The starting design was a 94-residue helical minibinder directed at a dinitrogenase iron-molybdenum cofactor biosynthesis domain-containing protein from Alphaproteobacteria. All structures and binding changes described here came from computation, not from laboratory measurement.

Target: MSAIALPQADRKRWIAVLVARTRRKAVLSPFFSKSDGLLVIDPCSHAREFRQNPERTTEATRELILASGIGRLVCGFIAKPDRDTLSARGIDIRIGSCARSIDALIRDFENLPSA

Starting design: NKKKKALDELKEFLINLIAKNLGKKKLKKEIKKYKKKFKKFPKEEIKEIIKETEDYLEEAKKYKKENPKSDQKKYVKNVISLLEYVIKELKELQ

Binder helix 1 lay along target Arg21 to Arg23 and reached a nonpolar patch around target Pro30 and Cys98. Helix 3 ran from target Lys34 and Arg56, past Ser33, to the start of a target helix at Lys80. Helix 4 rested on two target loop residues, Phe31 and Phe77. This design was the first incumbent, the best design so far, on which each mutant was built.

## Mutant 1

In p.Lys11Pro+p.Glu59Asp+p.Tyr63Pro+p.Val79Ile, the original Lys11 had bonded to target Asp36 and the Arg21 backbone, and Glu59 to target Phe32 and Ser33. Tyr63 had lain on target Phe77, and Val79 on Phe31 and Phe77. With these replacements in place, predicted binding was weaker than for the incumbent. Asp59 kept only a hydrogen bond to target Ser33, and the other new residues made marginal contact. Prolines probably strained helices 1 and 3, although no replacement was isolated.

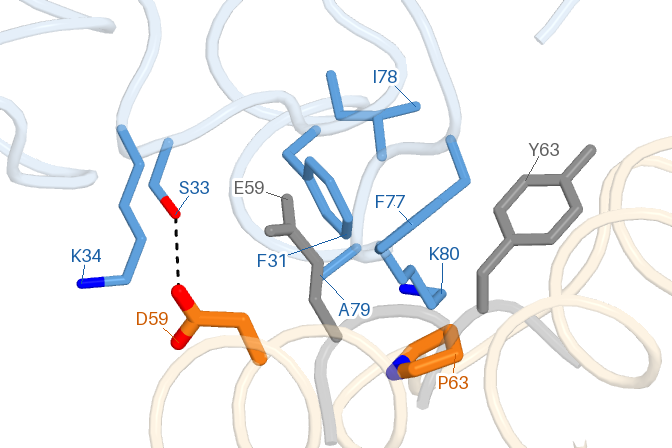
Replacements p.Glu59Asp+p.Tyr63Pro near target Ser33, Phe77 and Ala79, with old side chains gray, new ones orange and target residues blue. Here and below, any dashes link polar atoms that lie close in one sampled model; the text goes by what most predictions agree on, which may be fewer bonds.

## Mutant 2

The set p.Glu52Ser+p.Tyr56Ile+p.Ala60Ile+p.Glu66Met altered helix 3. Glu52 and Tyr56 had engaged target Lys34 and Arg56, Tyr56 also Phe31; Ala60 had touched target Phe77, and Glu66 target Ala79 and Lys80. The interface was predicted to bind far worse. The isoleucines met target Phe31, but Ser52 and Met66 found no stable partner, and binder Asp55 lost target Lys34. Nonpolar contact apparently could not compensate for the lost charge pairing.

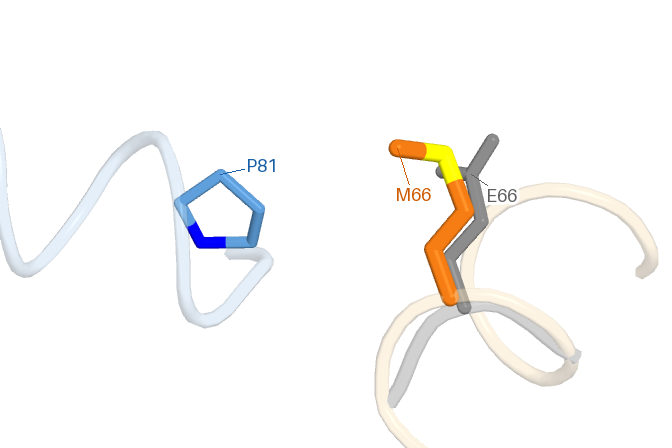
Replacement p.Glu66Met near target Pro81, with the old binder superposed on the new pose.

## Mutant 3

Replacement p.Glu66Leu removed a glutamate that lay against target Ala79 and Lys80 and hydrogen-bonded to the Lys80 backbone. Carrying it, the binder formed a weaker modelled interaction than the incumbent. Leu66 met target Pro81 instead, and binder Lys62 left target Ala79. Losing the backbone bond, with nothing nearby to supply it, may have loosened this end of helix 3.

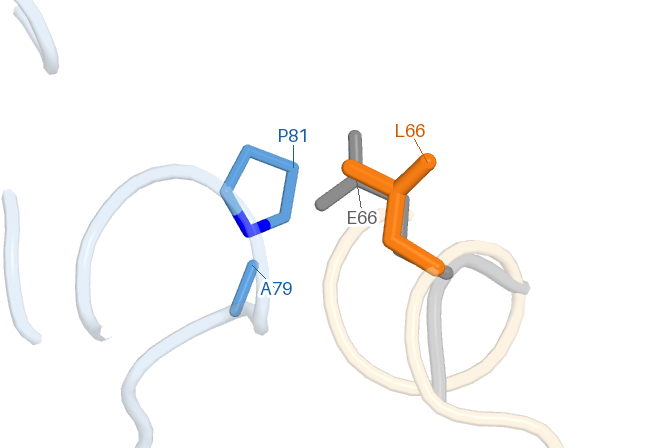
Replacement p.Glu66Leu near target Ala79 and Pro81, with the old binder superposed on the new pose.

## Mutant 4

Replacement p.Tyr56Lys exchanged a ring that contacted target Phe31 and Lys34 and hydrogen-bonded to target Arg56. The result was likely a poorer binder than the incumbent, by prediction. Lysine kept the packing but brought a positive charge close to target Arg56, suggesting repulsion in an already basic region.

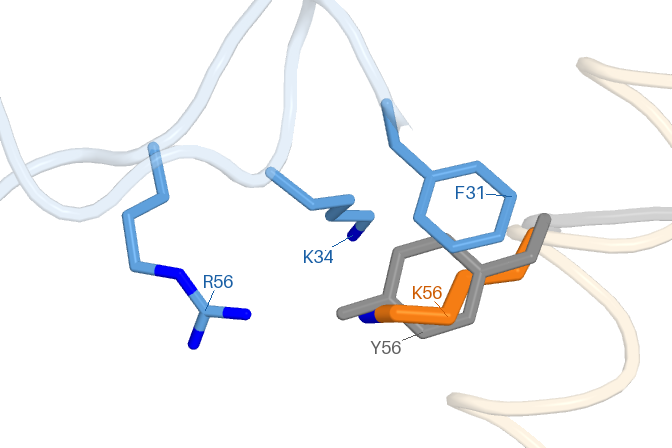
Replacement p.Tyr56Lys beside target Phe31, Lys34 and Arg56.

## Mutant 5

Replacement p.Gln72Arg changed a helix 4 residue that only grazed target Ile95 and Pro113. This form was predicted to grip the target less tightly. Arg72 brushed target Gly76, Phe77 and Ile95, while binder Glu12 lost its bond to the target Arg23 backbone and Glu52 its salt bridge to target Lys34. The local contacts did not explain these distant losses.

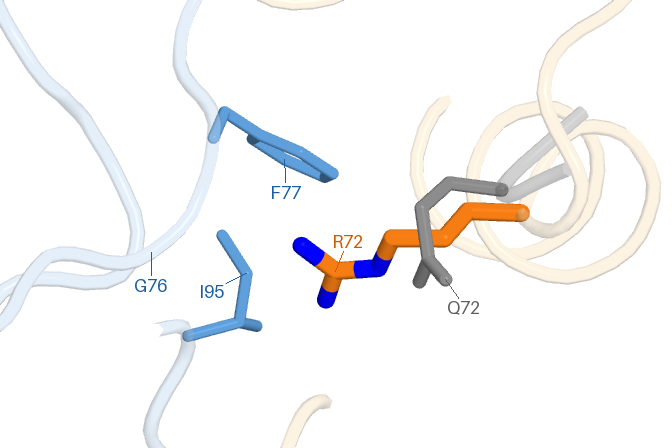
Replacement p.Gln72Arg near target Gly76, Phe77 and Ile95, with the old binder superposed on the new pose.

## Mutant 6

Replacement p.Lys62Asp reversed the charge of a helix 3 residue resting on target Ala79. With it in place, computed binding was stronger than for the incumbent. Asp62 retained Ala79 and took over from binder Glu66 the hydrogen bond to the target Lys80 backbone. A short carboxylate suits the exposed backbone amides at the start of a helix, which plausibly explained the gain. This mutant became the incumbent.

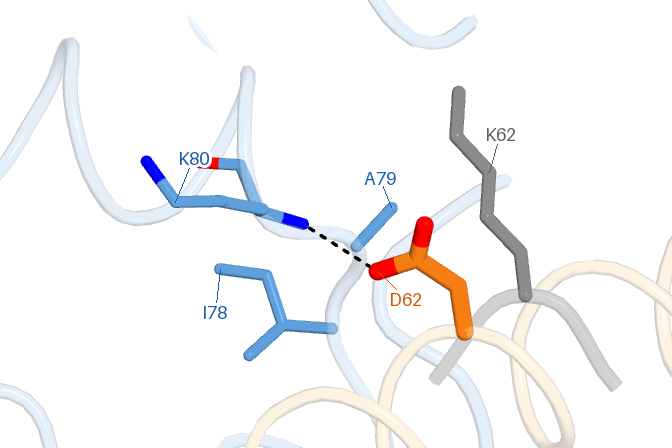
Replacement p.Lys62Asp beside target Ile78, Ala79 and Lys80.

## Mutant 7

In p.Lys11Gln+p.Glu12Met+p.Ala19His+p.Val79Asp, the former helix 1 residues had contacted target Arg21 and Asp36 (Lys11), Thr22 and Arg23 (Glu12), and Cys98 and Ala99 (Ala19). Val79 had covered target Phe31 and Phe77. The interface was predicted to bind far worse. No reliable placement emerged, so new contacts could not be assigned. Burying a charge against the phenylalanines was one possible cause.

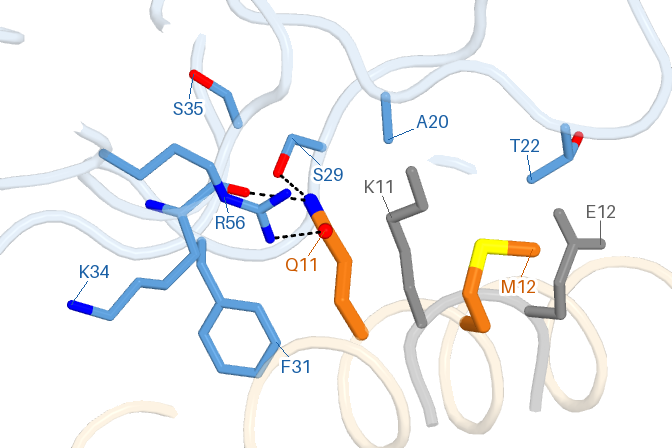
Replacements p.Lys11Gln+p.Glu12Met, drawn with target residues including Ala20, Thr22 and Lys34.

## Mutant 8

The set p.Glu12Leu+p.Asp62Phe+p.Tyr63Ile+p.Val76Tyr removed the bonds from Glu12 and Asp62 to the target backbone at Arg23 and Lys80. Tyr63 had contacted target Phe77, Ile78 and Ile95, and Val76 target Phe77. The mutant's predicted interaction was weaker than the incumbent's. The binder shifted, and although all the new side chains found packing partners, binder Glu9 and Glu52 lost salt bridges to target Arg23 and Lys34. Polar anchors may have helped fix the orientation.

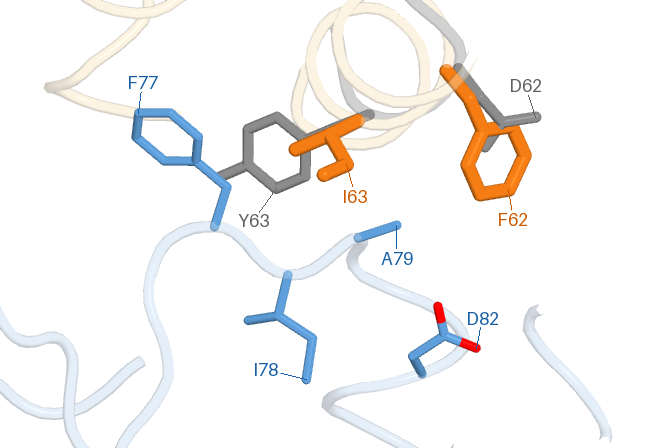
Replacements p.Asp62Phe+p.Tyr63Ile near target Phe77, Ile78 and Ala79, with the old binder superposed on the new pose.

## Mutant 9

Replacement p.Ala60Gly deleted a methyl group in light contact with target Phe31 and Phe77. The prediction pointed to a poorer binder than the incumbent. Gly60 remained only faintly in touch with Phe77. Glycine's low helix propensity may have added to the small loss of packing.

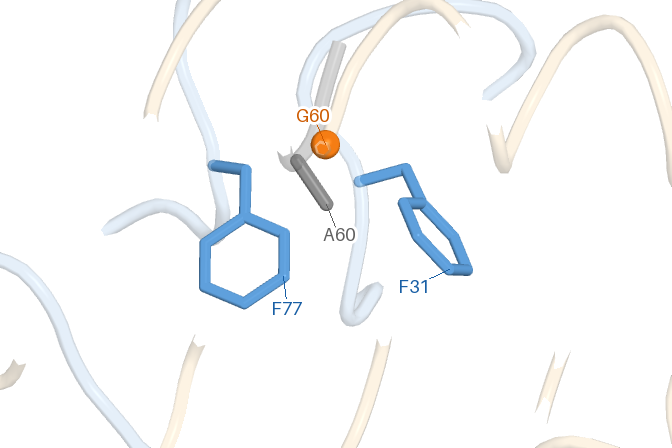
Replacement p.Ala60Gly beside target Phe31 and Phe77.

## Mutant 10

Replacement p.Glu59His removed a glutamate that lay against target Phe32, Ser33 and Ile78, near Asp82, and hydrogen-bonded to both the backbone and side chain of Ser33. This form gripped the target far less tightly in the model. His59 merely skimmed target Phe77, and binder Glu52 and Tyr56 lost their bonds to target Arg56. The ring evidently could not reproduce the carboxylate's reach and bonding geometry.

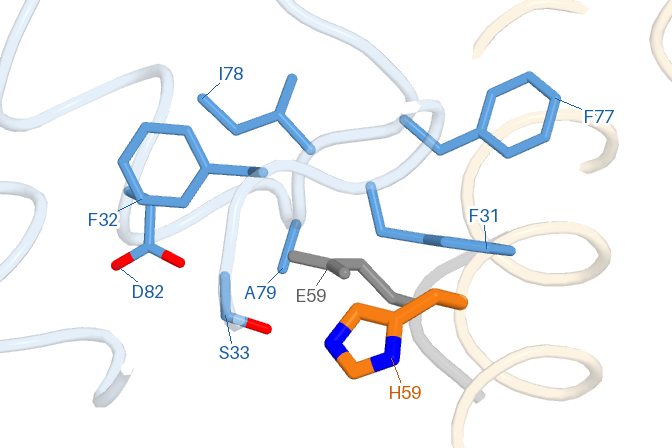
Replacement p.Glu59His near target Phe32, Ser33 and Phe77.

## Mutant 11

Replacement p.Glu12Asp shortened a side chain that contacted target Thr22 and Arg23 and bonded to the Arg23 backbone. With it in place, expected binding was weaker than for the incumbent. Asp12 reached only Thr22. Because the charge was unchanged, length appeared to matter.

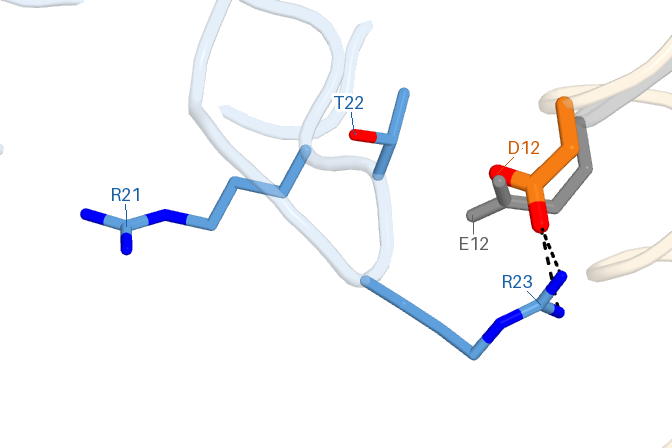
Replacement p.Glu12Asp beside target Arg21, Thr22 and Arg23.

## Mutant 12

In p.Tyr56Ile+p.Glu59Arg+p.Glu66Asp+p.Tyr75Val, Tyr56 had engaged target Phe31, Lys34 and Arg56, and Glu59 target Ser33 and its neighbours. Glu66 had touched target Lys80, and Tyr75 target Phe77. The modelled interface bound far worse. Ile56 kept only Phe31, Arg59 and Asp66 made glancing contacts, and Val75 made no lasting one. Loss of the Ser33 bonds probably contributed, as in mutant 10.

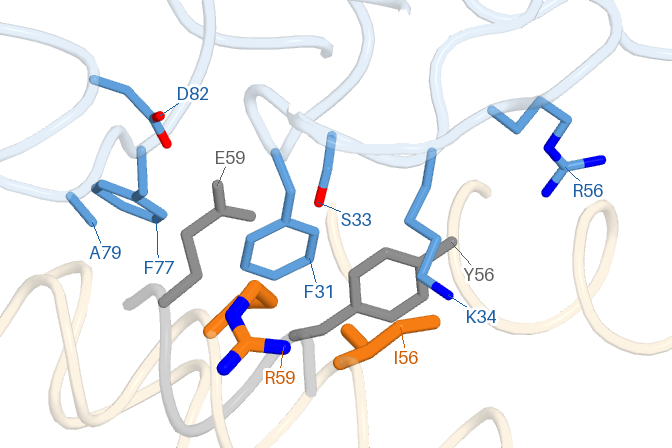
Replacements p.Tyr56Ile+p.Glu59Arg near target Phe31, Ser33, Lys34 and Arg56.

## Mutant 13

Replacement p.Glu12Tyr put an aromatic ring where glutamate had met target Thr22 and the Arg23 backbone. Carrying it, the binder formed a weaker predicted interaction than the incumbent. Tyr12 lay against Arg23 and hydrogen-bonded to it, but the backbone bond and Thr22 contact were gone. The new bond seemed an inadequate substitute.

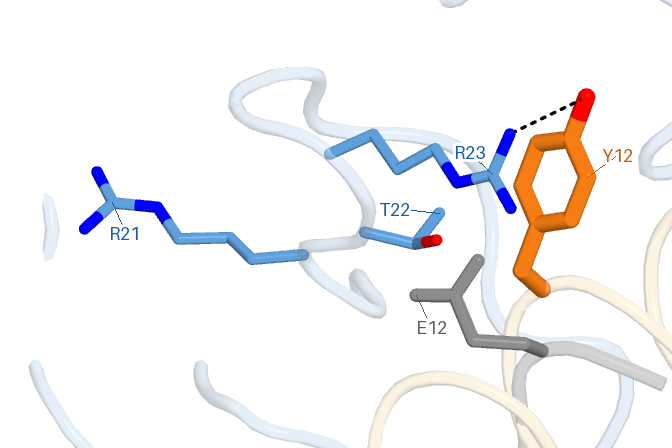
Replacement p.Glu12Tyr beside target Arg21, Thr22 and Arg23.

## Mutant 14

The set p.Lys11Glu+p.Ala19Met+p.Asp62Met+p.Tyr63Arg changed residues that had contacted target Arg21 and Asp36 (Lys11), Cys98 and Ala99 (Ala19), Ala79 and Lys80 (Asp62), and Phe77, Ile78 and Ile95 (Tyr63). The result was likely a far poorer binder than the incumbent, according to the model. Glu11 faced the like charge of target Asp36, Met62 disengaged, and Met19 and Arg63 kept only target Cys98 and Phe77, respectively. Repulsion and lost contacts plausibly acted together.

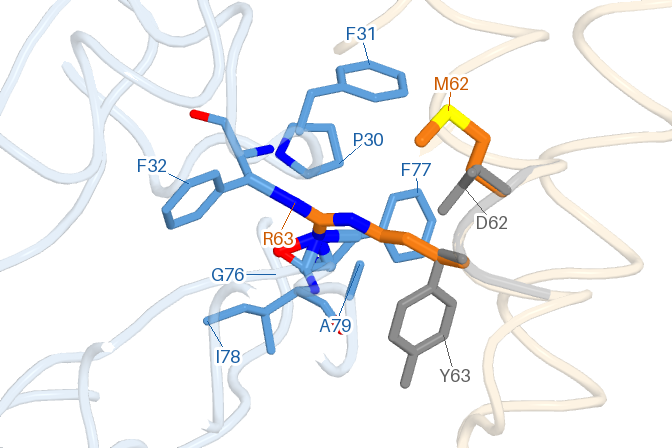
Replacements p.Asp62Met+p.Tyr63Arg near target Phe77, Ile78 and Ala79, with the old binder superposed on the new pose.

## Mutant 15

Replacement p.Glu12Arg reversed the charge of the residue lying on target Thr22 and bonded to the Arg23 backbone. This form was computed to grip the target less tightly. Arg12 packed against both residues but lacked the bond and set its charge beside Arg23. Every replacement at position 12 had lost that backbone bond, suggesting a shared cause.

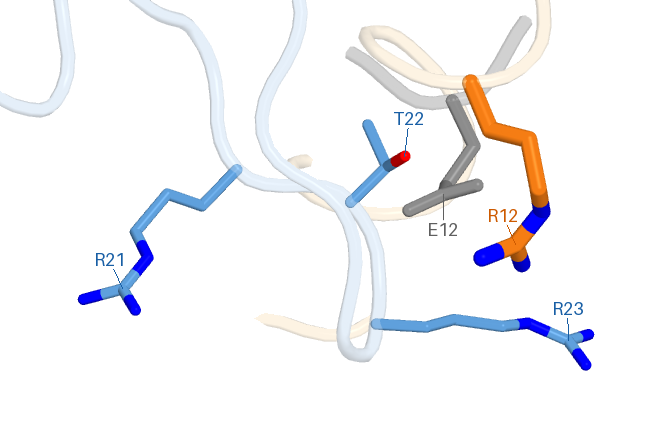
Replacement p.Glu12Arg beside target Arg21, Thr22 and Arg23.

## Mutant 16

Replacement p.Ile15Tyr enlarged a helix 1 residue seated on target Thr22, Val27 and Pro30. With it in place, predicted binding was far weaker than for the incumbent. Tyr15 touched target Ala20, Val27, Pro30 and Phe31, yet binder Glu12 lost its bond to the target Arg23 backbone. The ring was probably too bulky to let the helix settle.

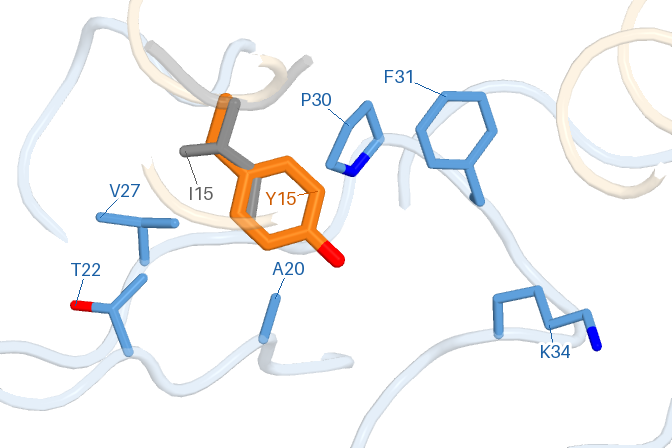
Replacement p.Ile15Tyr among target Ala20, Val27, Pro30 and Phe31.

## Mutant 17

In p.Asp8Ile+p.Lys11Met+p.Ala19Lys+p.Glu66Ile, Asp8 had lacked a stable partner, while Lys11 had bonded to target Asp36 and the Arg21 backbone. Ala19 had touched target Cys98 and Ala99, and Glu66 target Lys80. The interface was predicted to bind better. Ile8 lay along target Arg21 to Arg23, Met11 met target Ala20 and Pro30, Lys19 kept alanine's partners, and Ile66 contacted target Lys80 and Arg83.

Added nonpolar packing may have outweighed the loss of Lys11's bonds and of the bond from binder Tyr56 to target Arg56, but no replacement could be credited alone. Unlike in mutant 3, Asp62 now held the target Lys80 backbone, perhaps freeing position 66. All four replacements were carried forward.

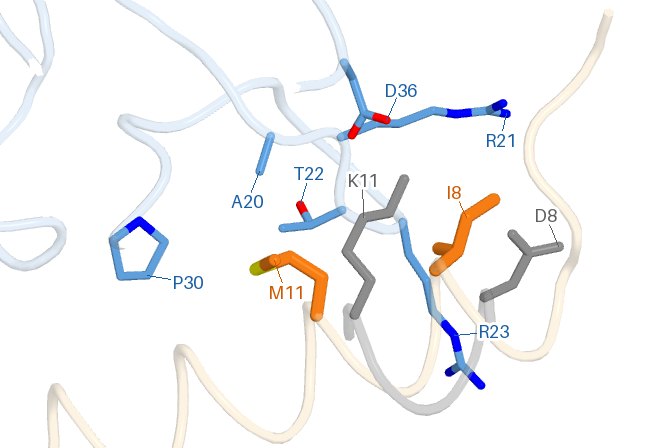
Replacements p.Asp8Ile+p.Lys11Met near target Ala20, Arg21, Thr22, Arg23 and Pro30.

## Requirements of the target

Mutant 17 was the best design overall, carrying p.Asp8Ile+p.Lys11Met+p.Ala19Lys+p.Lys62Asp+p.Glu66Ile. Its interface was confidently modelled, and its predicted binding was far better than the starting design's.

Final design: NKKKKALIELMEFLINLIKKNLGKKKLKKEIKKYKKKFKKFPKEEIKEIIKETEDYLEEAKDYKKINPKSDQKKYVKNVISLLEYVIKELKELQ

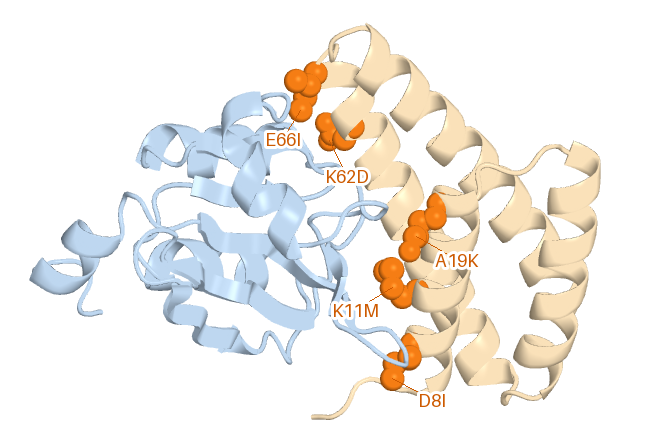
The whole final complex, with the target pale blue, the binder pale orange and side chains differing from the start as orange spheres.

The predictions favored a nonpolar centre held by well-placed carboxylates. Binder Tyr56, Ala60, Tyr63, Tyr75, Val76, Val79 and Leu83 covered target Phe31 and Phe77, while Ile15 and Ile18 met target Pro30 and Cys98. Glutamate was preferred at binder position 12 for the target Arg23 backbone and at 59 for target Ser33, and aspartate at 62 for the target Lys80 backbone. Acidic Glu52 and Asp55 complemented the basic patch around target Lys34. Nonpolar residues at binder positions 8, 11 and 66, with lysine at 19, were favored as a group.

The predictions argued against a bulky ring at binder position 15, glycine at 60, positive charge at 12, 56 or 72, and giving up the glutamate at 12 or 59. Helical prolines and a charge at position 79 also looked unfavorable, though they appeared only alongside other replacements.